Target, Novel plant SNARE 13 isoform X4 from Pentapetalae: MATSLQMSPQVEQILGEIRDNFRFLANGFQRLDKIKDSNRQSKQLEELKDKMVECKRLIKEFDREIKDEEGKNPPEVNKQLNDEKQSMIECAGSKARQGAAR

Starting nanobody, numbered sequentially along its chain: DVQLVESGGGLVQPGGSLRLSCAYSGSISSLDAMDWYRQAPGKERELVAGIRRRVRTGADSTNYADSVKGRFTISRDSAKNTVYLQMNSLKPEDTAVYYCNADFFSSDGEYEYWGQGTQVTVSS

Co-folded model of the target and the binder:
């Protein structure tokens, strides 16, 4: 009954993993600007690109899980989850552009 | 240069079983997610079942359309680069072209691949 008013444990866990990834990326780009050695800077940038790929995969996992649960949720919960998905897609795009600008 | 090849379709009586295979090959060593879709004449293509590798754990997670839950089972054999759809208790409404679909993610883009489809016909 009341469990459909919030995220399922599985959706909540995937969202947490995505948010952890975004924090890792934000911190990593800040540190990247402080690295003077070009070889170390390039290695750090590759790690951030790998993490971005992981983040894109996680957003796809989120999308598939919310679609799987769609019939179990009220329409307003489904709208919130889709809005969150779109927000994460836009945030990932911003991080990708930040990496490319380097 | 990734190829998805479906096989295992055919004609079967109601109540029967079929096992579809989707073999992938090319420049990728693994795919993150693979799905089976189906499309009956005059209808939109619909998701039937999916299998994906969880990023954090590496374990597979599966999902199914309500109409096939309990009758169909998706599985993966990574050593053979193949995903299977075991279809049991087949019904006439399962008649469709079945397609496999796969996603691959890289730092330079996201790539989606489709097979050519395999016909499944359930008829007496």
């Amino acid at each position: 009954m009341a469990t459909s008013l919030q995220m399922s444990p599985q959706v909540e866990q995937i969202l947490g993993e995505i948010r952890d990834n975004f924090r890792f990326l934000a911190n990593g780009f800040q540190r990247l600007d402080k690295i003077k050695d070009s070889n170390r800077q390039s290695k750090q940038l590759e790690e951030l690109k790998d993490k971005m790929v992981e983040c894109k995969r996680l957003i796809k996992e989120f999308d598939r899980e919310i679609k799987d649960e769609e019939g179990k949720n009220p329409p307003e919960v489904n709208k919130q989850l889709n809005d969150e998905k779109q927000s994460m897609i836009e945030c990932a795009g911003s991080k990708a552009r930040q990496g490319a600008a380097r | 240069d990734v190829q998805l090849v479906e096989s295992g379709g055919g004609l079967v009586q109601p109540g029967g079983s079929l096992r579809l295979s989707c073999a992938y090959s090319g420049s990728i060593s693994s795919l993150d997610a693979m799905d089976w879709y189906r499309q009956a004449p005059g209808k939109e293509r619909e998701l039937v079942a999916g299998i994906r590798r969880r990023v954090r754990t590496g374990a597979d997670s599966t999902n199914y359309a309500d109409s096939v839950k309990g009758r169909f089972t998706i599985s993966r054999d990574s050593a053979k680069n193949t995903v299977y759809l075991q279809m049991n208790s087949l019904k006439p409404e399962d008649t469709a072209v079945y397609y496999c679909n796969a996603d691959f993610f890289s730092s330079d883009g996201e790539y989606e691949y489709w097979g050519q489809g395999t016909q499944v016909t359930v008829s007496s």

All structures and binding effects described here were computed rather than measured, and they may be mistaken.

## Mutant 1: S107G

The S107G mutant, built from the starting design, was predicted to be the weaker binder. S107, in the binder's CDR3 loop, had rested against target K49. Glycine removes the side chain and frees the backbone, so the loop may have lost some of its shape. The mutant could not be placed reliably on the target, leaving its new contacts unknown.

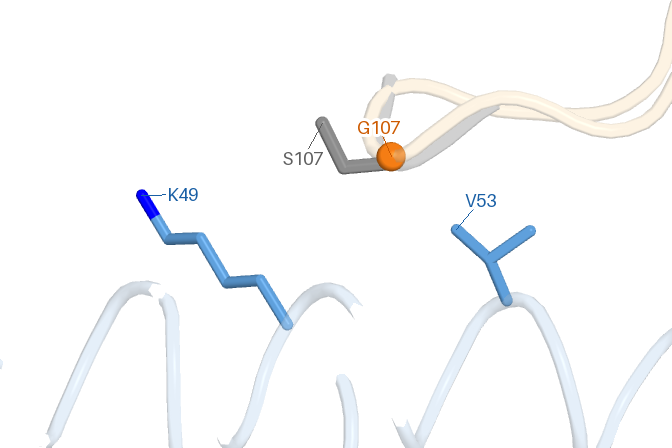
S107G overlaid on the earlier pose near target K49 and V53, with the old side chain gray, the new residue orange and target residues blue. Throughout, dashed lines are the polar contacts of just the one model drawn; only those that persist from model to model count as bonds in the text.

## Mutant 2: S107D

S107D was predicted to weaken affinity for the target. An aspartate beside target K49 might seem a natural charge partner, but no dependable pose emerged. Opposite charges help only when their geometry repays the cost of shedding water, which may not have happened here. Serine stayed.

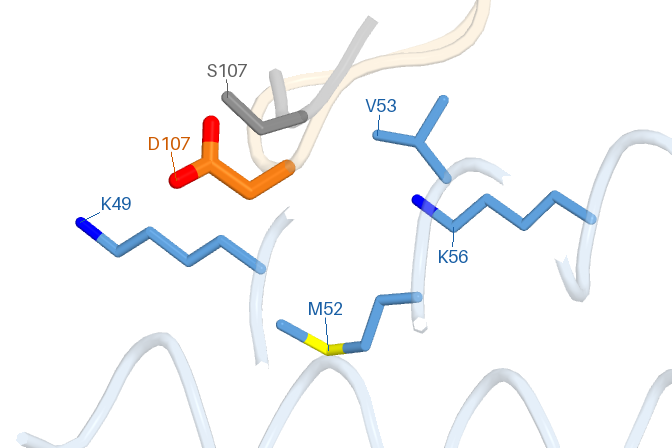
S107D with target K49, M52, V53 and K56.

## Mutant 3: R52M/V55K/F105Q

With R52M/V55K/F105Q on the binder, computed binding went down against the starting design. In CDR2, R52 had lain against target E61 and R64, while V55 touched target E54, R57 and L58 and hydrogen-bonded to E61 through the backbone. In CDR3, F105 had covered target K56, R57 and K60.

The long stems of lysine and arginine offer greasy surface, so making both 55 and 105 polar may have spoiled useful packing. The pose was uncertain, however, and no single replacement could be blamed.

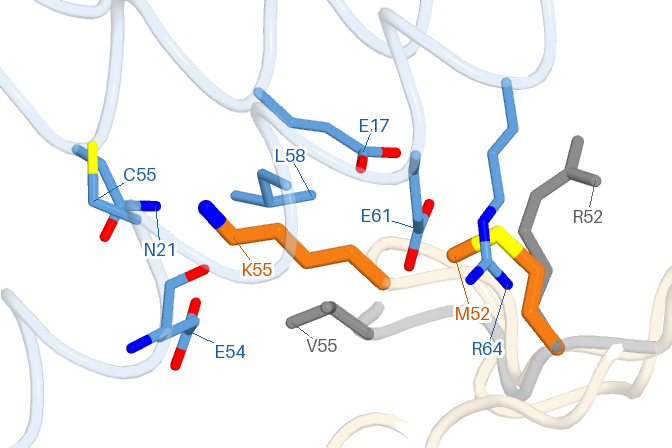
V55K and R52M overlaid on the earlier pose, near target E54, L58, E61 and R64.

## Mutant 4: D32G

D32G was expected to leave the nanobody less able to bind. D32, in CDR1, had leaned on target R57 and formed a salt bridge with it. Glycine can do neither and also makes a loop more flexible. Either effect could have mattered, but the mutant gave no trustworthy pose to tell them apart.

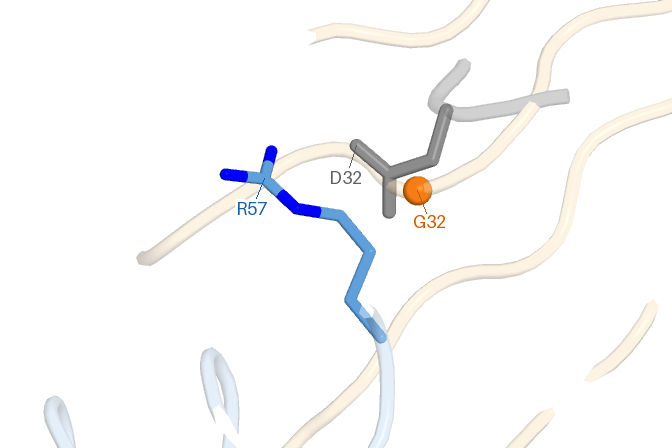
D32G with target R57.

## Mutant 5: R52Q/V55K/S106N

For R52Q/V55K/S106N, the prediction was impaired binding. Binder R52 lost its charge beside target E61, lysine again replaced the valine next to target L58, and CDR3 residue S106 had only grazed target V53 and K56. No clear binding mode was found. V55K had now appeared in two weaker mutants, which cast suspicion on a charge there without isolating it.

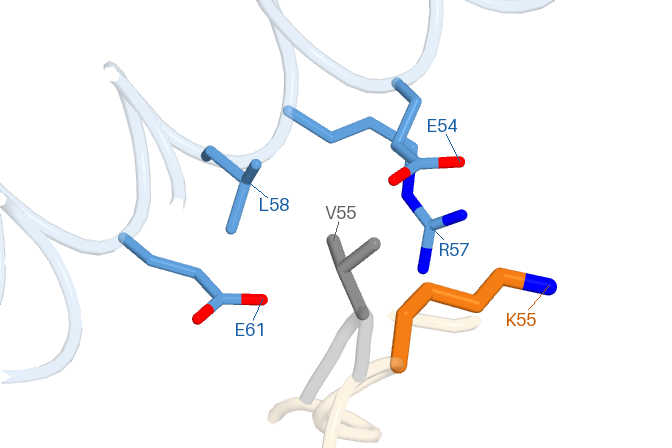
V55K overlaid on the earlier pose, with target E54, R57, L58 and E61.

## Mutant 6: E110W

With E110W, the modelled complex seemed more loosely bound, and its arrangement was uncertain. E110, in CDR3, had only brushed target K56, so direct contacts explained little. The glutamate may have offered longer-range attraction to the target's lysines, or the bulky tryptophan may have disturbed the loop.

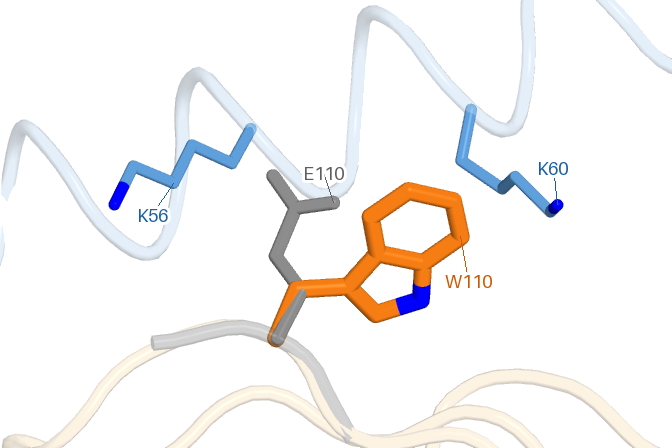
E110W overlaid on the earlier pose, near target K56 and K60.

## Mutant 7: R52W/V55L/S107A

R52W/V55L/S107A, also built from the starting design, was predicted to bind more weakly. It put a large ring where binder R52 had met target E61 and R64, lengthened the hydrophobic side chain facing target L58, and removed the serine hydroxyl near target K49. No reliable pose resulted. A combined loss like this does not show that each replacement was harmful.

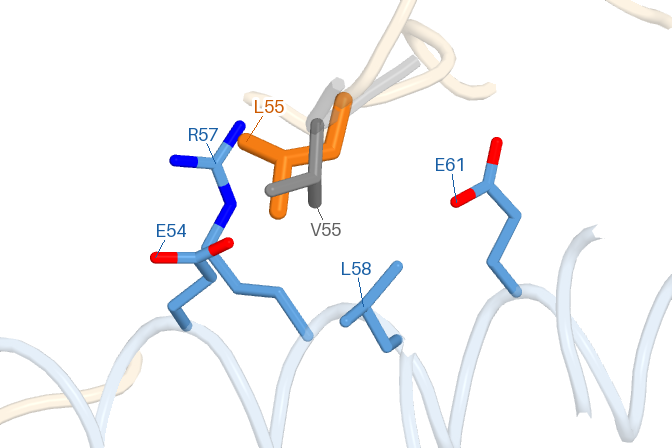
V55L with target E54, R57, L58 and E61.

## Mutant 8: S29Y/D32N/F105W

S29Y/D32N/F105W lowered the predicted affinity. S29, in CDR1, had made no lasting contact with the target. D32N removed the charge paired with target R57, and F105W enlarged the ring lying across target K56, R57 and K60. Lost attraction and crowding were both plausible, but neither could be confirmed without a settled pose.

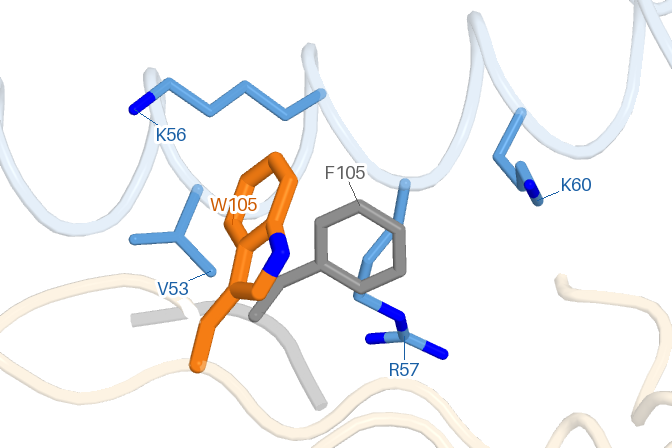
F105W overlaid on the earlier pose, with target V53, K56, R57 and K60.

## Mutant 9: D103Y

With D103Y on the binder, modelled binding fell. D103, in CDR3, had formed a salt bridge with target K60. Tyrosine is larger and neutral, so it cannot preserve that pairing. Although the mutant's position on the target was unresolved, the result suggested that a small acid suited this spot.

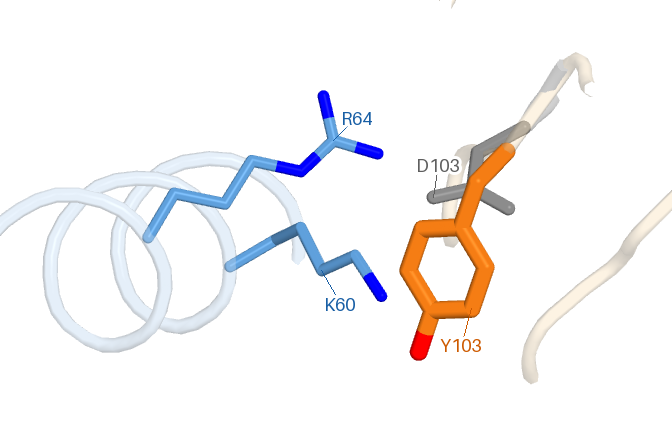
D103Y overlaid on the earlier pose, near target K60 and R64.

## Mutant 10: R52K

R52K was predicted to leave the nanobody less able to bind, with no convincing pose. Lysine keeps the positive charge but lacks the flat guanidinium group of arginine. Since binder R52 had packed against target E61 and R64 without a salt bridge, its shape probably mattered more than its charge.

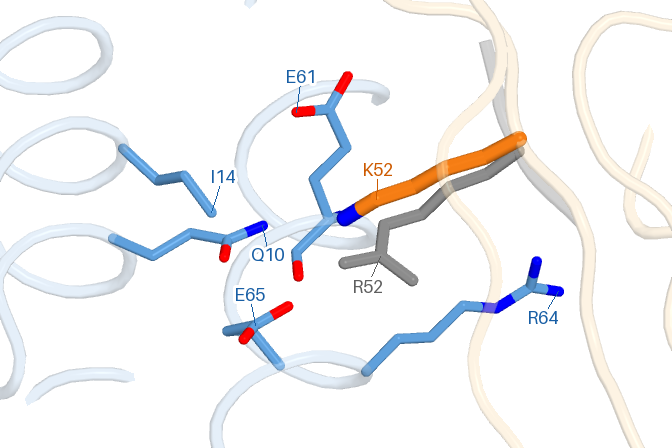
R52K overlaid on the earlier pose, near target E61, R64 and E65.

## Mutant 11: R54E

The calculation for R54E pointed to impaired binding. Binder R54, in CDR2, had touched target E61 and formed a salt bridge with it. Reversing the charge would set one acid against another, with target E17 also nearby. Repulsion was a likely explanation, though the mutant could not be positioned with confidence.

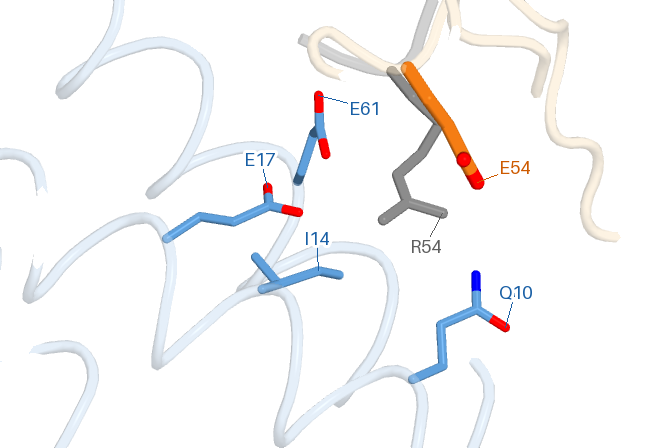
R54E overlaid on the earlier pose, with target Q10, I14, E17 and E61.

## Mutant 12: D32E/R52H/R54S

With D32E/R52H/R54S, the predicted complex seemed looser and had no well-defined pose. D32E lengthened the acid facing target R57, R52H put a short ring by target E61 and R64, and R54S removed the binder's salt bridge to E61. That last loss was a reasonable suspect, but the effects could not be separated. The starting design remained the best design so far.

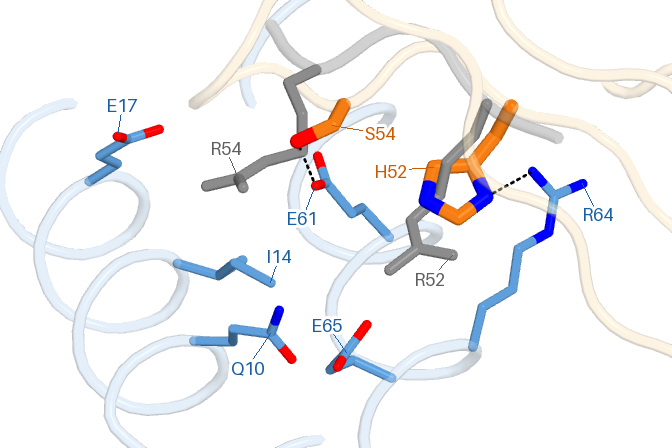
R52H and R54S, near target E17, E61, R64 and E65.

## Mutant 13: R52Y

The R52Y mutant, built from the starting design, was predicted to be the stronger binder. Like the arginine, binder Y52 lay against target E61 and R64, and it added a hydrogen bond to target E65.

Tyrosine offers a flat face with a hydroxyl at its tip, and it brings no positive charge close to target R64. That combination may explain why it helped where lysine had not. Tryptophan and histidine also have rings, but they differ in reach and had been tried only alongside other replacements. R52Y was carried forward.

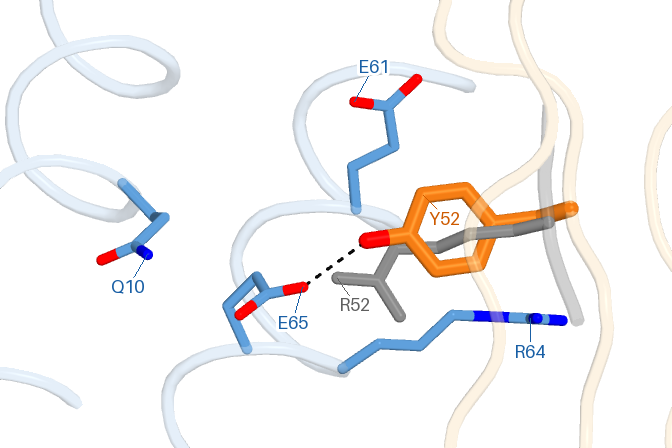
R52Y with target Q10, E61, R64 and E65.

## Mutant 14: V55L/R56K/F105V

V55L/R56K/F105V greatly improved predicted affinity over the best design so far. Binder L55 kept the valine's contacts with target E54, R57 and L58 and the backbone hydrogen bond to E61, perhaps filling the space more fully. In CDR2, binder R56 had been resting on target E17. The new lysine kept that contact, reached target L58 and formed a salt bridge with target E54, despite coming close to the like charge of target K51.

In CDR3, the smaller V105 still met target K56, R57 and K60 and also touched V53. Elsewhere, binder Y52 settled against target E65, binder R54 reached target I14, and framework residue S61 hydrogen-bonded to target E65. Binder R53 lost an unfavorable approach to target R57. Binder S106 gave up a backbone hydrogen bond to target K56, and binder S107 left target K49.

The interface seemed to have shifted as a whole, and the gain could not be assigned to one replacement. V55L had also been part of a weaker mutant, so its company evidently mattered. All three were kept.

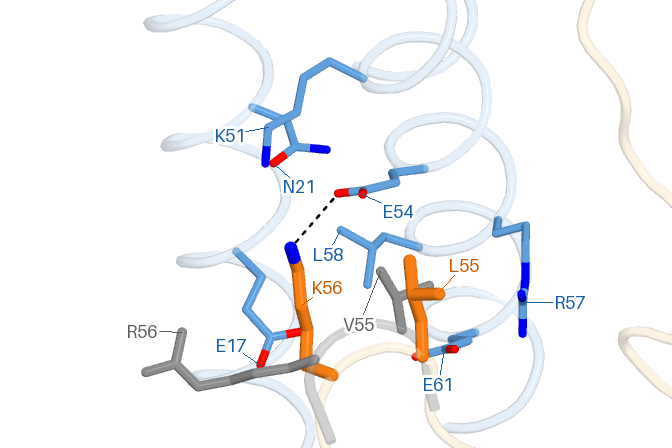
V55L and R56K, near target E17, K51, E54, R57, L58 and E61.

## Mutant 15: A33W

With A33W on the binder, computed binding rose above the best design so far. A33, in CDR1, had scarcely reached target R64, whereas tryptophan spread across target R57, K60, E61 and R64. Its broad ring probably filled a gap over the stems of these charged side chains.

The binder's framework also engaged further: S61 hydrogen-bonded to target Q10, and N63 met target R64 and hydrogen-bonded to E65. In exchange, binder D32 lost its salt bridge to target R57, binder R54 stopped packing against target E61, and binder V105 drew away from target K60. The D32 salt bridge thus appeared dispensable in this setting. A33W was kept.

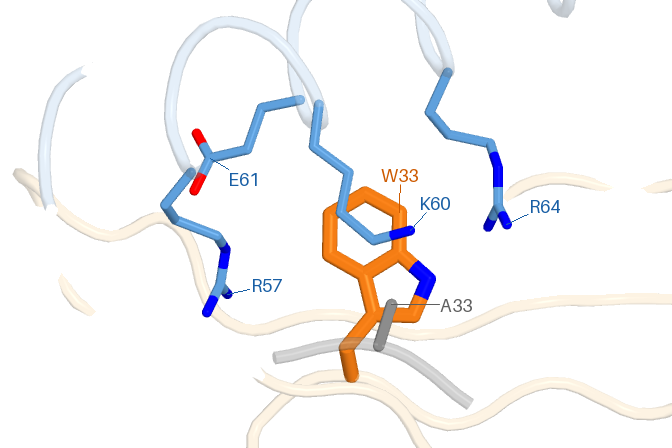
A33W with target R57, K60, E61 and R64.

## Mutant 16: R54S

R54S was expected to leave the nanobody far less able to bind than the best design so far. By now, binder R54 lay against target I14 and formed salt bridges with target E17 and E61. Serine has neither the length nor the charge for this, and no credible pose remained. Together with R54E, this suggested that the acidic patch needed a long, positive side chain.

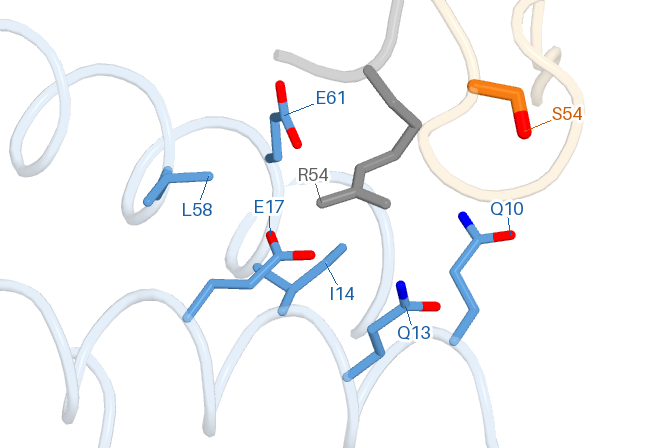
R54S overlaid on the earlier pose, near target I14, E17 and E61.

## Mutant 17: W33Y

For W33Y, the prediction was impaired binding relative to the best design so far. Binder Y33 still touched target K60 and R64 and hydrogen-bonded to the backbone of target R57, but it lost the tryptophan's packing on R57 and E61.

Binder D32 regained its salt bridge to target R57, and both D32 and V105 came to rest on that arginine. Meanwhile, binder R53 lost a backbone hydrogen bond to target R57, and binder N63 let go of target R64 and E65. Broad coverage appeared to be worth more here than the polar contacts gained, so tryptophan stayed.

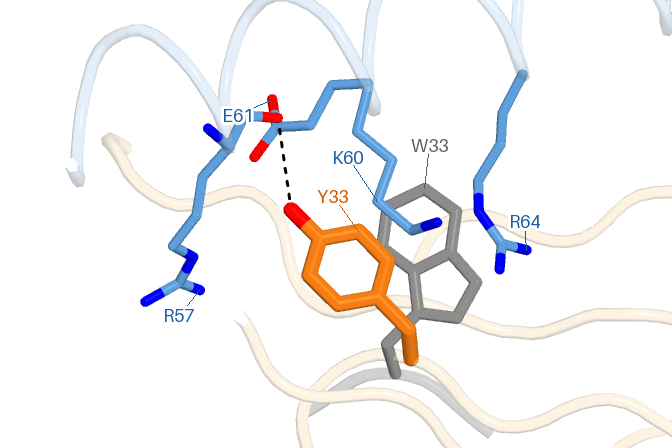
W33Y with target R57, K60, E61 and R64.

## The final design

The best design overall was mutant 15, carrying A33W/R52Y/V55L/R56K/F105V. It was predicted to bind far better than the starting design, with a confidently modelled interface.

Final sequence: DVQLVESGGGLVQPGGSLRLSCAYSGSISSLDWMDWYRQAPGKERELVAGIYRRLKTGADSTNYADSVKGRFTISRDSAKNTVYLQMNSLKPEDTAVYYCNADFVSSDGEYEYWGQGTQVTVSS

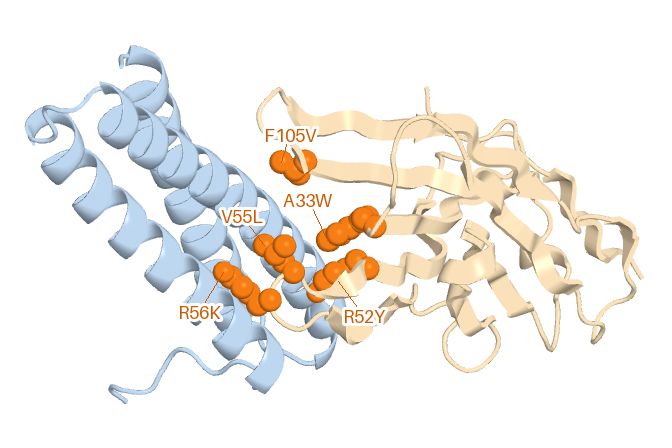
The whole final complex, with the target pale blue, the binder pale orange and the side chains that differ from the start as orange spheres.

## What the target wants

The predictions favored a binder that covered the stems of this helical target's charged residues while pairing with their tips. Tryptophan at binder position 33 spanned target R57, K60, E61 and R64, and tyrosine at 52 added packing and a hydrogen bond to target E65. Both were supported by single replacements. So were arginine at binder 54, facing target E17 and E61, and aspartate at binder 103, facing target K60.

Leucine at binder 55 against target L58, lysine at binder 56 near target E54, and valine at binder 105 against target V53 were favored as a group. The interface also drew on binder D35 pairing with target R64, a backbone hydrogen bond between binder R53 and target R57, and framework residues S61 and N63 bonding to target Q10, E65 and D68, though none of these was varied.

Above all, the predictions argued against shortening binder R54 or reversing its charge. They also disfavored a smaller side chain at 33, lysine at 52 and tyrosine at 103. In the starting design, glycine at 32, glycine or aspartate at 107 and tryptophan at 110 fared worse too, and lysine at 55 remained suspect without having been tested alone.